The surface our binder covers is a helical patch, mostly near the target's C-terminus, where tyrosines lie among acidic and basic side chains. The target is UPF0178 protein CPR_2251 from Clostridium perfringens, and the binder is a nanobody. Every structure and binding effect I describe is inferred by computation rather than measured.

Here is the target: MKIIIDGDGCAGRDIIEKVGKKHSVKILIYCTINHMINSDYSEVRMVDDGFQSVDMYVANNTYENDIVITQDYGVAAMALGKGALAISPRGYIYDNDNIDRLLFERHLSQKNRRAGGKSKGNHKRNKEDDDRLYYNLEVLIEKVKAISN

Here is the starting nanobody: EVQLVESGGGLVQPGGSLRLSCAASGRPISRYRMAWYRQAPGKGRELVAGIYVTGDLKYADSVKGRFTISRDNAKNTLYLQMNSLRPEDTAVYYCAAIPPPDGYPIMSDPDSWKYWGQGTLVTVSS

Folding the sequences together gives this model.
């Protein structure tokens, strides 16, 4: 079992690494050259997005009971299809039941901004997002470890 | 689930100090967002101080610099050190806890909390 981060634009990496280190879980980060990441704990893999997307590298390295961290609902759906678990950088756990609703809510939020309305989702990350990510990532890790026993 | 019991309240003169304790049982408090709330007579409950699961802290403006929230995971206890107490600090103080996914995103909203203690009375009077 490992944690896989779609590393381009992934907020909350410090939380993910703190949790992964606490539970002795390997972390693999895929990022493009334009988003150089340094980590003392995580394995960082830089990819050339010119021929294959980060999504494809994540897909090819995701196995059953891995945990994928992504903002992209397509990557999340792929991870779920492989028997992996998926969670957003804001700490929302993906499942097949909630993916369509999340896409619809994101669409409405984008329309509100373009129409001059206030986005109540507030794209700025807050402490509640960190708190949710920390908690829910531990839940997923514990769930996978219970299966391995 | 988690059960919360506050202690350490009492009568104290203005300028004095008290330390409140919230002993938790059932579950480790390290898994919970936690807070101290207070309720003065005839008023709603208001946030005094909170601690996120990550360890980050939040204080009400009225208590910044005077009150300190902390937790001891080994003793499963949340604390509120209250210094430089004022008559307007007189209230019943409550300990609150919630797992982050179950709550609203706003720590200062009393409806964001699932578990409450019974409260401990603090009276600041000359």
């Amino acid at each position: 079992m490992k944690i896989i981060i779609d590393g381009d634009g992934c907020a909350g990496r410090d939380i993910i690494e703190k949790v992964g280190k606490k539970h002795s879980v390997k972390i693999l980060i895929y990022c493009t050259i334009n988003h150089m990441i340094n980590s003392d704990y995580s394995e960082v893999r830089m990819v050339d997005d010119g021929f294959q997307s980060v999504d494809m590298y994540v897909a090819n390295n995701t196995y059953e009971n891995d945990i994928v961290i992504t903002q992209d609902y397509g990557v999340a759906a792929m991870a779920l299809g492989k028997g992996a678990l998926a969670i957003s950088p804001r700490g929302y756990i993906y499942d097949n039941d909630n993916i369509d609703r999340l896409l619809f809510e994101r669409h409405l939020s984008q329309k509100n901004r373009r129409a001059g309305g206030k986005s109540k989702g507030n794209h700025k990350r807050n402490k509640e997002d960190d708190d949710r990510l920390y908690y829910n990532l531990e839940v997923l890790i514990e769930k996978v470890k219970a299966i391995s026993n | 689930e988690v059960q919360l019991v506050e202690s350490g309240g009492g009568l104290v003169q203005p300028g004095g100090s008290l330390r409140l304790s919230c002993a938790a049982s059932g579950r480790p408090i390290s898994r919970y967002r936690m807070a101290w709330y207070r309720q003065a007579p005839g008023k709603g409950r208001e946030l005094v101080a909170g601690i996120y699961v990550t360890g980050d802290l939040k204080y009400a403006d009225s208590v910044k610099g005077r009150f300190t929230i902390s937790r001891d995971n080994a003793k499963n206890t949340l604390y509120l050190q209250m210094n430089s107490l004022r008559p307007e600090d007189t209230a019943v103080y409550y300990c609150a806890a919630i797992p982050p996914p179950d709550g609203y995103p706003i720590m200062s909203d009393p409806d964001s909390w699932k578990y409450w203690g019974q409260g401990t009375l603090v009276t600041v009077s000359s």

Numbering runs sequentially along each chain, with no antibody scheme. In the binder's first loop, CDR1, Arg31 and Arg33 form salt bridges with target Glu142 and Asp131, respectively. In CDR2, Tyr52, Val53 and Thr54 gather around target Asp131, while in CDR3, Pro99, Pro100 and Pro101 rest against target Tyr135. Each candidate is built on the best design so far, which I call the reference.

We begin with leucine 57 to threonine, proline 100 to tyrosine and proline 101 to tyrosine, which I'd call a heavy loser for predicted binding. In the reference, CDR2's Leu57 only grazes target Lys127, but both prolines lie against target Tyr135. Afterward, the binder has no reliable placement. Trading rigid prolines for bulky rings may distort CDR3, though I can't separate the three substitutions.

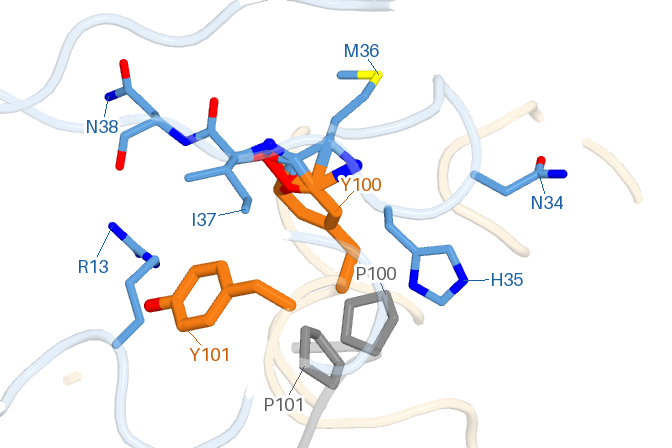
Proline 100 to tyrosine and proline 101 to tyrosine near target Asn34, His35 and Met36, with the old binder overlaid on the new pose, old side chains gray, new ones orange and target residues blue. Only one of the repeated predictions is pictured each time, with dashes for its possible hydrogen bonds; the text follows the consensus of the predictions, so the two can differ.

Next, arginine 31 to tryptophan with proline 99 to threonine renders the modelled binder far less sticky toward the target. Tryptophan cannot keep the salt bridge to target Glu142, and threonine replaces a ring that touches target Tyr135. No dependable complex emerges, so I can't say what either new side chain does.

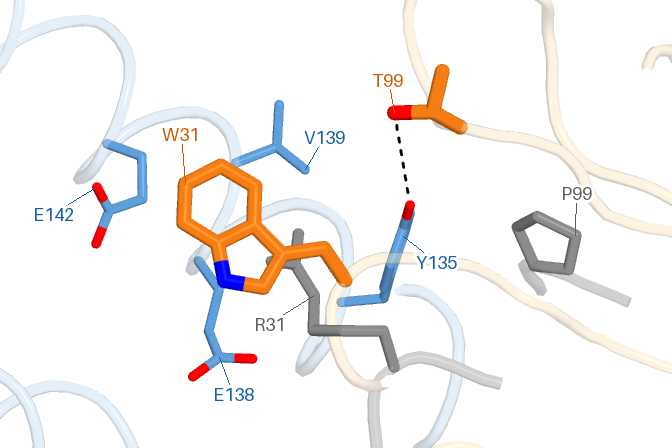
Arginine 31 to tryptophan and proline 99 to threonine, with target Tyr135, Glu138, Val139 and Glu142.

Relative to the reference, arginine 31 to histidine, proline 100 to methionine and methionine 107 to lysine greatly weaken the predicted association. CDR3's Met107 merely brushes target Glu128, so I suspect the other positions, which supply the bridge to target Glu142 and packing against its Asp131 and Tyr135. The new arrangement is too uncertain to check that.

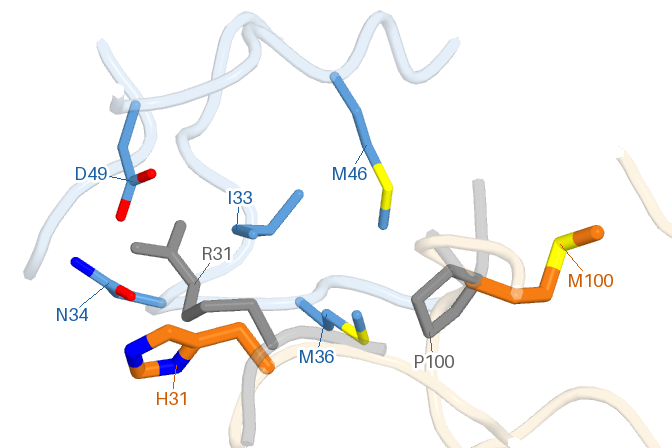
Arginine 31 to histidine and proline 100 to methionine, overlaid near target Ile33, Asn34 and Met36.

For valine 53 to leucine, proline 101 to leucine and methionine 107 to tyrosine, the computed call is far worse. Binder Val53 nestles against target Asp131 and Tyr134, and its backbone hydrogen-bonds to that aspartate. Leucine branches farther from the backbone and might fit poorly, but the candidate finds no settled position, and the CDR3 changes could equally be responsible.

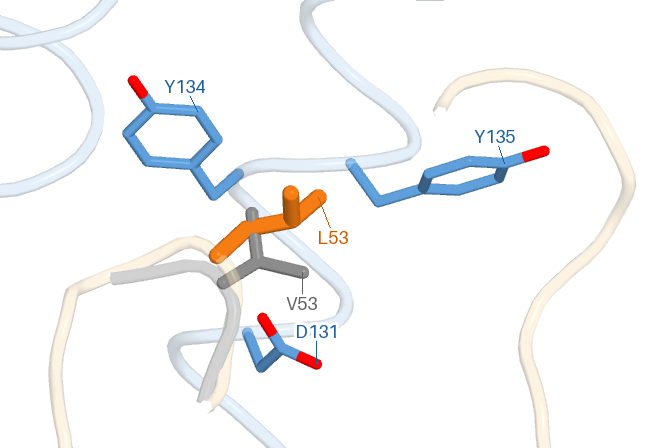
Valine 53 to leucine, with target Asp131, Tyr134 and Tyr135.

Upon changing tyrosine 52 to asparagine and valine 53 to histidine, the complex is predicted to form much less readily. Binder Tyr52 lies across target Lys127, Glu128 and Asp131, hydrogen-bonding to the glutamate. Asparagine probably cannot cover that stretch, and histidine puts a polar ring in a hydrocarbon's place. There are no trustworthy new contacts to inspect.

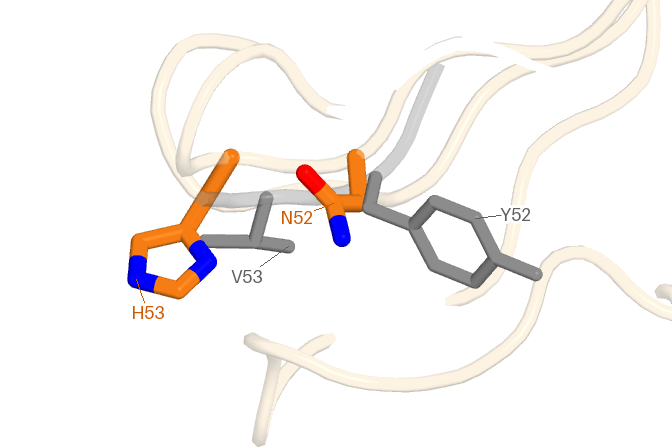
Tyrosine 52 to asparagine and valine 53 to histidine in overlay, with no target residue near enough to draw.

Now take tyrosine 52 to arginine, leucine 57 to tryptophan and proline 101 to methionine, which I'd call a big loser for expected binding. The docking is unresolved. Arginine would bring positive charge beside target Lys127, and methionine removes a proline ring from target Tyr135; either could hurt. The starting nanobody remains our reference.

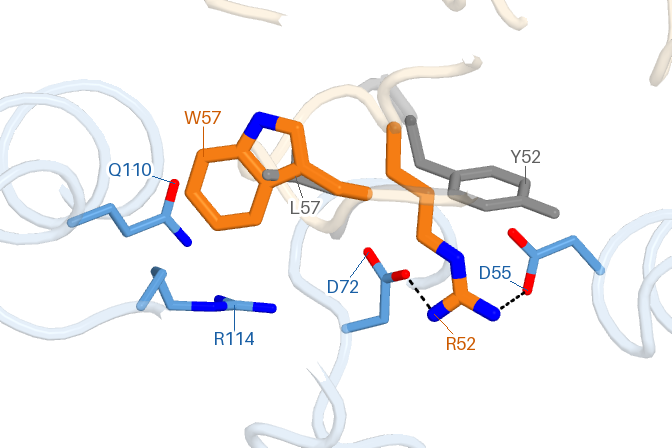
Tyrosine 52 to arginine and leucine 57 to tryptophan, overlaid near target Asp55, Asp72, Gln110 and Arg114.

Within CDR3, proline 99 to threonine, proline 105 to asparagine and isoleucine 106 to arginine render the binder far stickier in the prediction. The contacts don't explain it. Thr99 still leans on target Tyr135, Asn105 has less contact with target Glu128 than the proline, and Arg106 skims that glutamate just as isoleucine does. Perhaps the loop relaxes, or positive charge suits the acidic neighbourhood. All three substitutions carry forward.

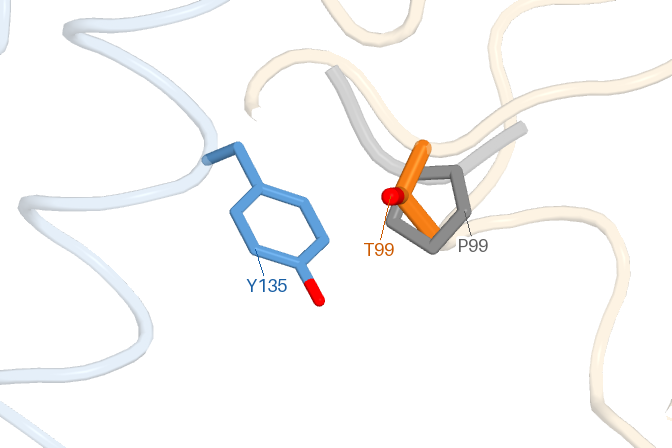
Proline 99 to threonine, with target Tyr135.

Relative to this new reference, arginine 31 to tryptophan and valine 53 to isoleucine sharply weaken the modelled association. Trp31 lies against target Tyr135 and Val139 but gives up the bridge to Glu142. Ile53 keeps valine's contacts and also reaches target Tyr135. Elsewhere, binder Tyr104 gains a hydrogen bond to target Asn126, while binder Tyr52 and Thr99 let go of target Glu128 and Tyr135, respectively. The gains apparently don't cover the losses.

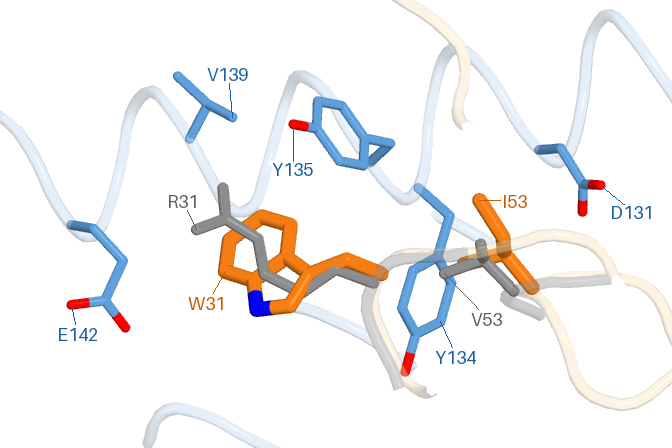
Valine 53 to isoleucine and arginine 31 to tryptophan, with target Asp131, Tyr135, Val139 and Glu142.

For arginine 31 to tryptophan, valine 53 to isoleucine and proline 101 to glutamate, the predicted call is far worse. Again the bridge to target Glu142 is unavailable, and now a charged side chain replaces a proline beside target Tyr135. Adding glutamate doesn't rescue the previous pair, and the binder can no longer be placed with confidence.

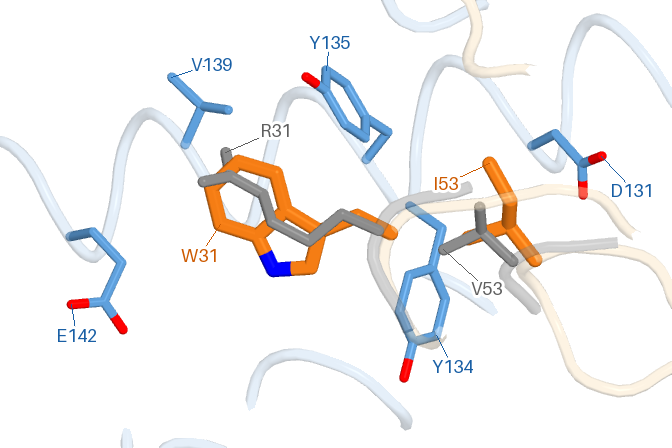
Valine 53 to isoleucine and arginine 31 to tryptophan, with target Asp131, Tyr134, Tyr135 and Glu142.

Upon changing arginine 31 to tryptophan, proline 101 to glutamate and aspartate 109 to asparagine, the complex is expected to form far less readily. CDR3's Asp109 has no lasting target contact to lose, whereas the other two positions hold target Glu142 and Tyr135. No clear geometry results, but the recurring loss of binder Arg31 looks suspicious.

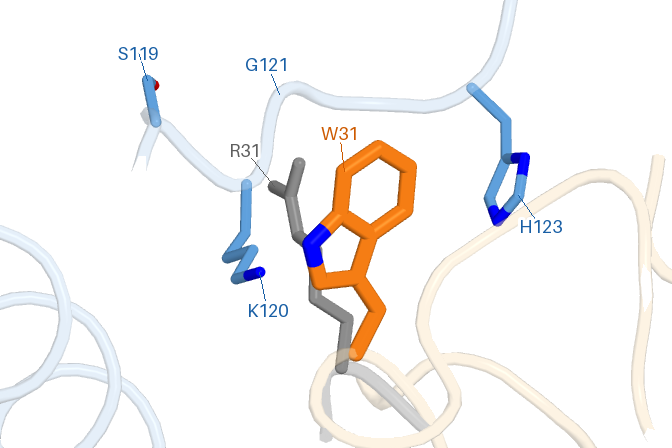
Arginine 31 to tryptophan, overlaid near target Ser119, Lys120, Gly121 and His123.

Then come valine 53 to isoleucine and proline 101 to glutamate, which I'd call a winner for predicted binding. Isoleucine keeps valine's branching near the backbone and the hydrogen bond to target Asp131, while extending to target Tyr135. Glu101 still rests against that tyrosine and adds a hydrogen bond to it. Meanwhile, binder Arg33 moves its salt bridge from target Asp131 to Glu128, which binder Tyr52 releases.

Both substitutions enter the reference, with the credit undivided. Since the same pair fares far worse alongside Trp31, we can attribute that earlier drop to replacing Arg31 in this background.

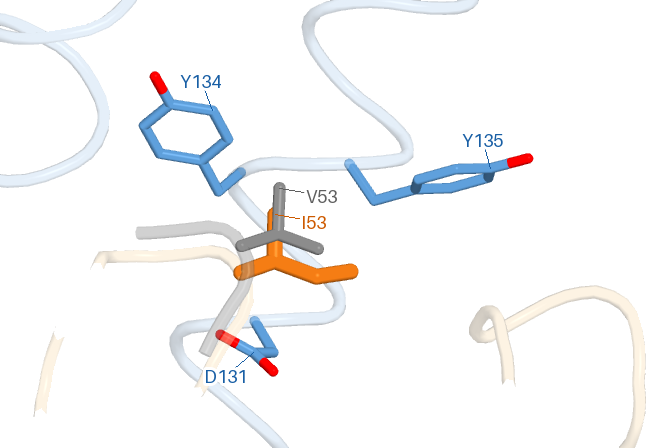
Valine 53 to isoleucine, with target Asp131, Tyr134 and Tyr135.

In CDR2, tyrosine 52 to aspartate, isoleucine 53 to histidine and aspartate 56 to tryptophan render the modelled binder much less sticky. Aspartate would set a negative charge where the tyrosine meets target Asp131. Histidine replaces the hydrocarbon against target Tyr134 and Tyr135, and tryptophan forfeits binder Asp56's salt bridge to target Lys127. Without a credible new complex, these remain plausible causes only.

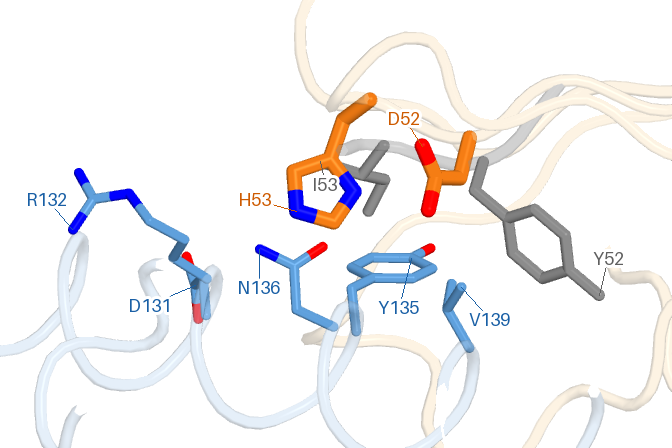
Isoleucine 53 to histidine and tyrosine 52 to aspartate, overlaid near target Asp131, Arg132 and Tyr135.

Relative to the reference, arginine 31 to tyrosine, threonine 54 to leucine and proline 100 to methionine severely weaken the computed association. Binder Thr54 is tucked among target Ile15, Asp130, Asp131 and Tyr134, where leucine may be too large. The bridge to target Glu142 goes too, as does the proline against its Arg132 and Tyr135. Where this candidate sits is unclear.

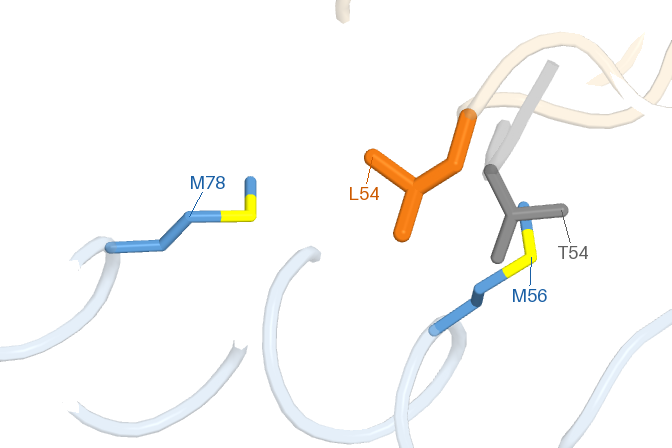
Threonine 54 to leucine, overlaid near target Met56 and Met78.

For threonine 99 to aspartate and glutamate 101 to tyrosine, the modelled call is worse. Locally, things look reasonable: both residues touch target Tyr135, Asp99 hydrogen-bonds to it, and Tyr101 makes a backbone hydrogen bond with target Asn136. But Glu101's hydrogen bond disappears, binder Arg33 swings back to target Asp131, and binder Thr54 loses its packing against target Asp131 and Tyr134. I infer that gains in CDR3 come at CDR2's expense.

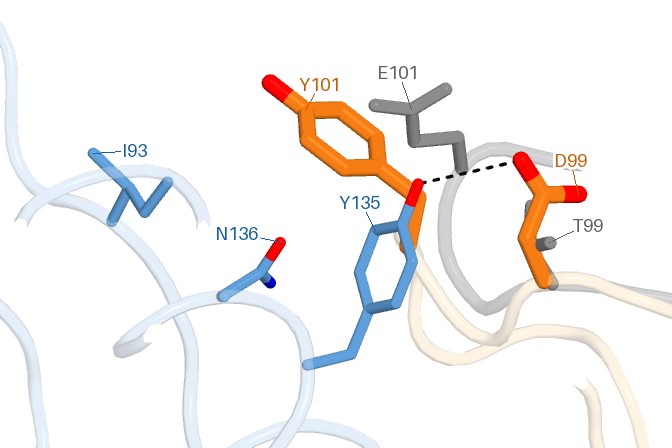
Glutamate 101 to tyrosine and threonine 99 to aspartate, with target Ile93, Tyr135 and Asn136.

Upon changing arginine 31 to tryptophan, lysine 58 to glutamate and aspartate 111 to glutamate, the complex is predicted to form slightly more readily. Trp31 trades the salt bridge for packing across target Tyr135, Glu138 and Glu142. Binder Arg27 gains a hydrogen bond to target Tyr135, while binder Asp56 loses its bridge to target Lys127.

Only Glu58 in CDR2 and Glu111 in CDR3 separate this design from the poorly faring candidate with Trp31, Ile53 and Glu101. Neither position steadily touches the target before or after, so their help is presumably indirect. All three substitutions carry forward.

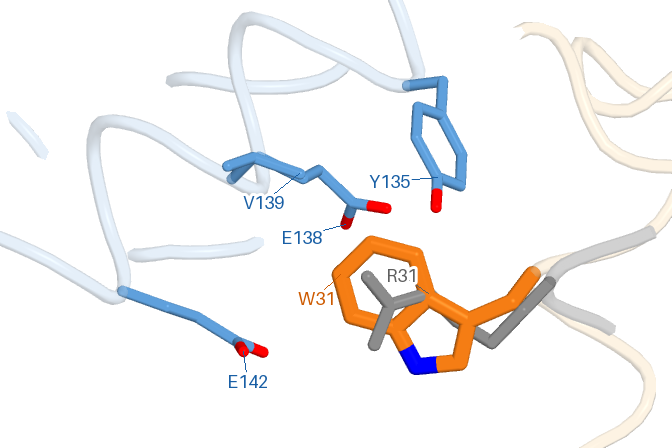
Arginine 31 to tryptophan, with target Tyr135, Glu138, Val139 and Glu142.

Now consider tyrosine 52 to lysine and tyrosine 104 to arginine, which I'd call a major loser for predicted binding. Tyr52 covers target Lys127 and Asp131, while CDR3's Tyr104 lies against target Glu128 and hydrogen-bonds to Asp131. Positive charges might seem suited to those acids, yet no convincing complex appears. Flexible chains probably can't reproduce the rings' packing, and the reference stands.

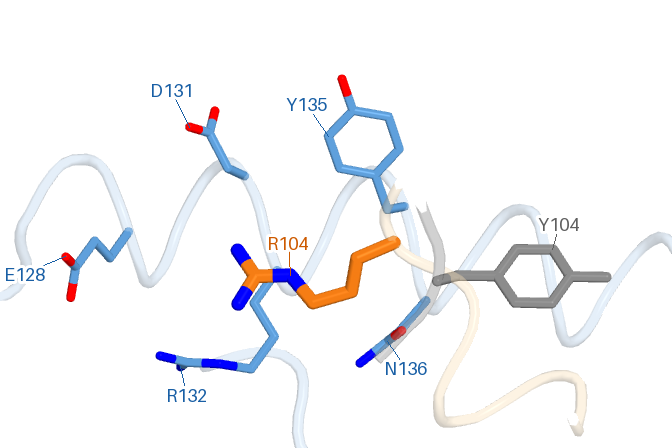
Tyrosine 104 to arginine, overlaid near target Glu128, Asp131, Arg132 and Tyr135.

The best design overall therefore carries Trp31, Ile53, Glu58, Thr99, Glu101, Asn105, Arg106 and Glu111. It is predicted to bind far better than the start, and its interface is modelled with confidence.

Here is its sequence: EVQLVESGGGLVQPGGSLRLSCAASGRPISWYRMAWYRQAPGKGRELVAGIYITGDLEYADSVKGRFTISRDNAKNTLYLQMNSLRPEDTAVYYCAAITPEDGYNRMSDPESWKYWGQGTLVTVSS

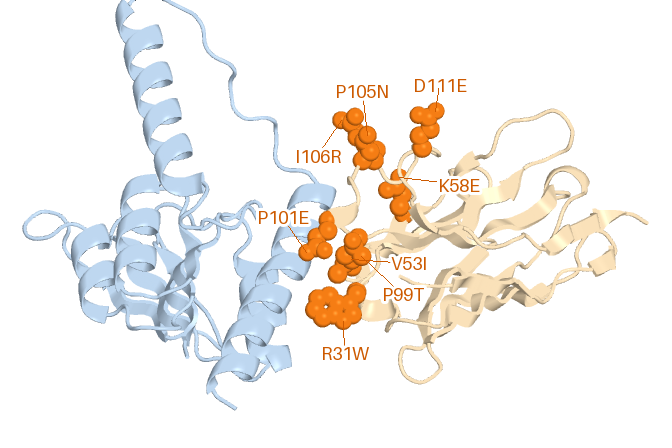
The whole final complex, with the target pale blue, the binder pale orange and side chains that differ from the start as orange spheres.

So what does this target want? The predictions favor a binder that surrounds target Asp131 and Tyr135. Around the aspartate, that means binder tyrosines at 52 and 104, a branched hydrocarbon such as isoleucine at 53, and a small threonine at 54, with Arg33 pairing with nearby target Glu128. Around the tyrosine, they favor packing from binder Thr99 and Pro100 and hydrogen bonds from Glu101 and Arg27. Binder Asn105 and Arg106 accompany Thr99 in the large predicted gain, though they scarcely meet the target.

Binder position 31 depends on context: arginine supplies a salt bridge to target Glu142, while tryptophan comes out ahead only slightly, and only alongside Glu58 and Glu111. The predictions disfavor combinations that swap the binder's contacting tyrosines for charged or small polar residues, put histidine or leucine at 53, enlarge Thr54 or replace Pro100. Those substitutions always come with others, so read each as a caution about that position rather than a proven cause.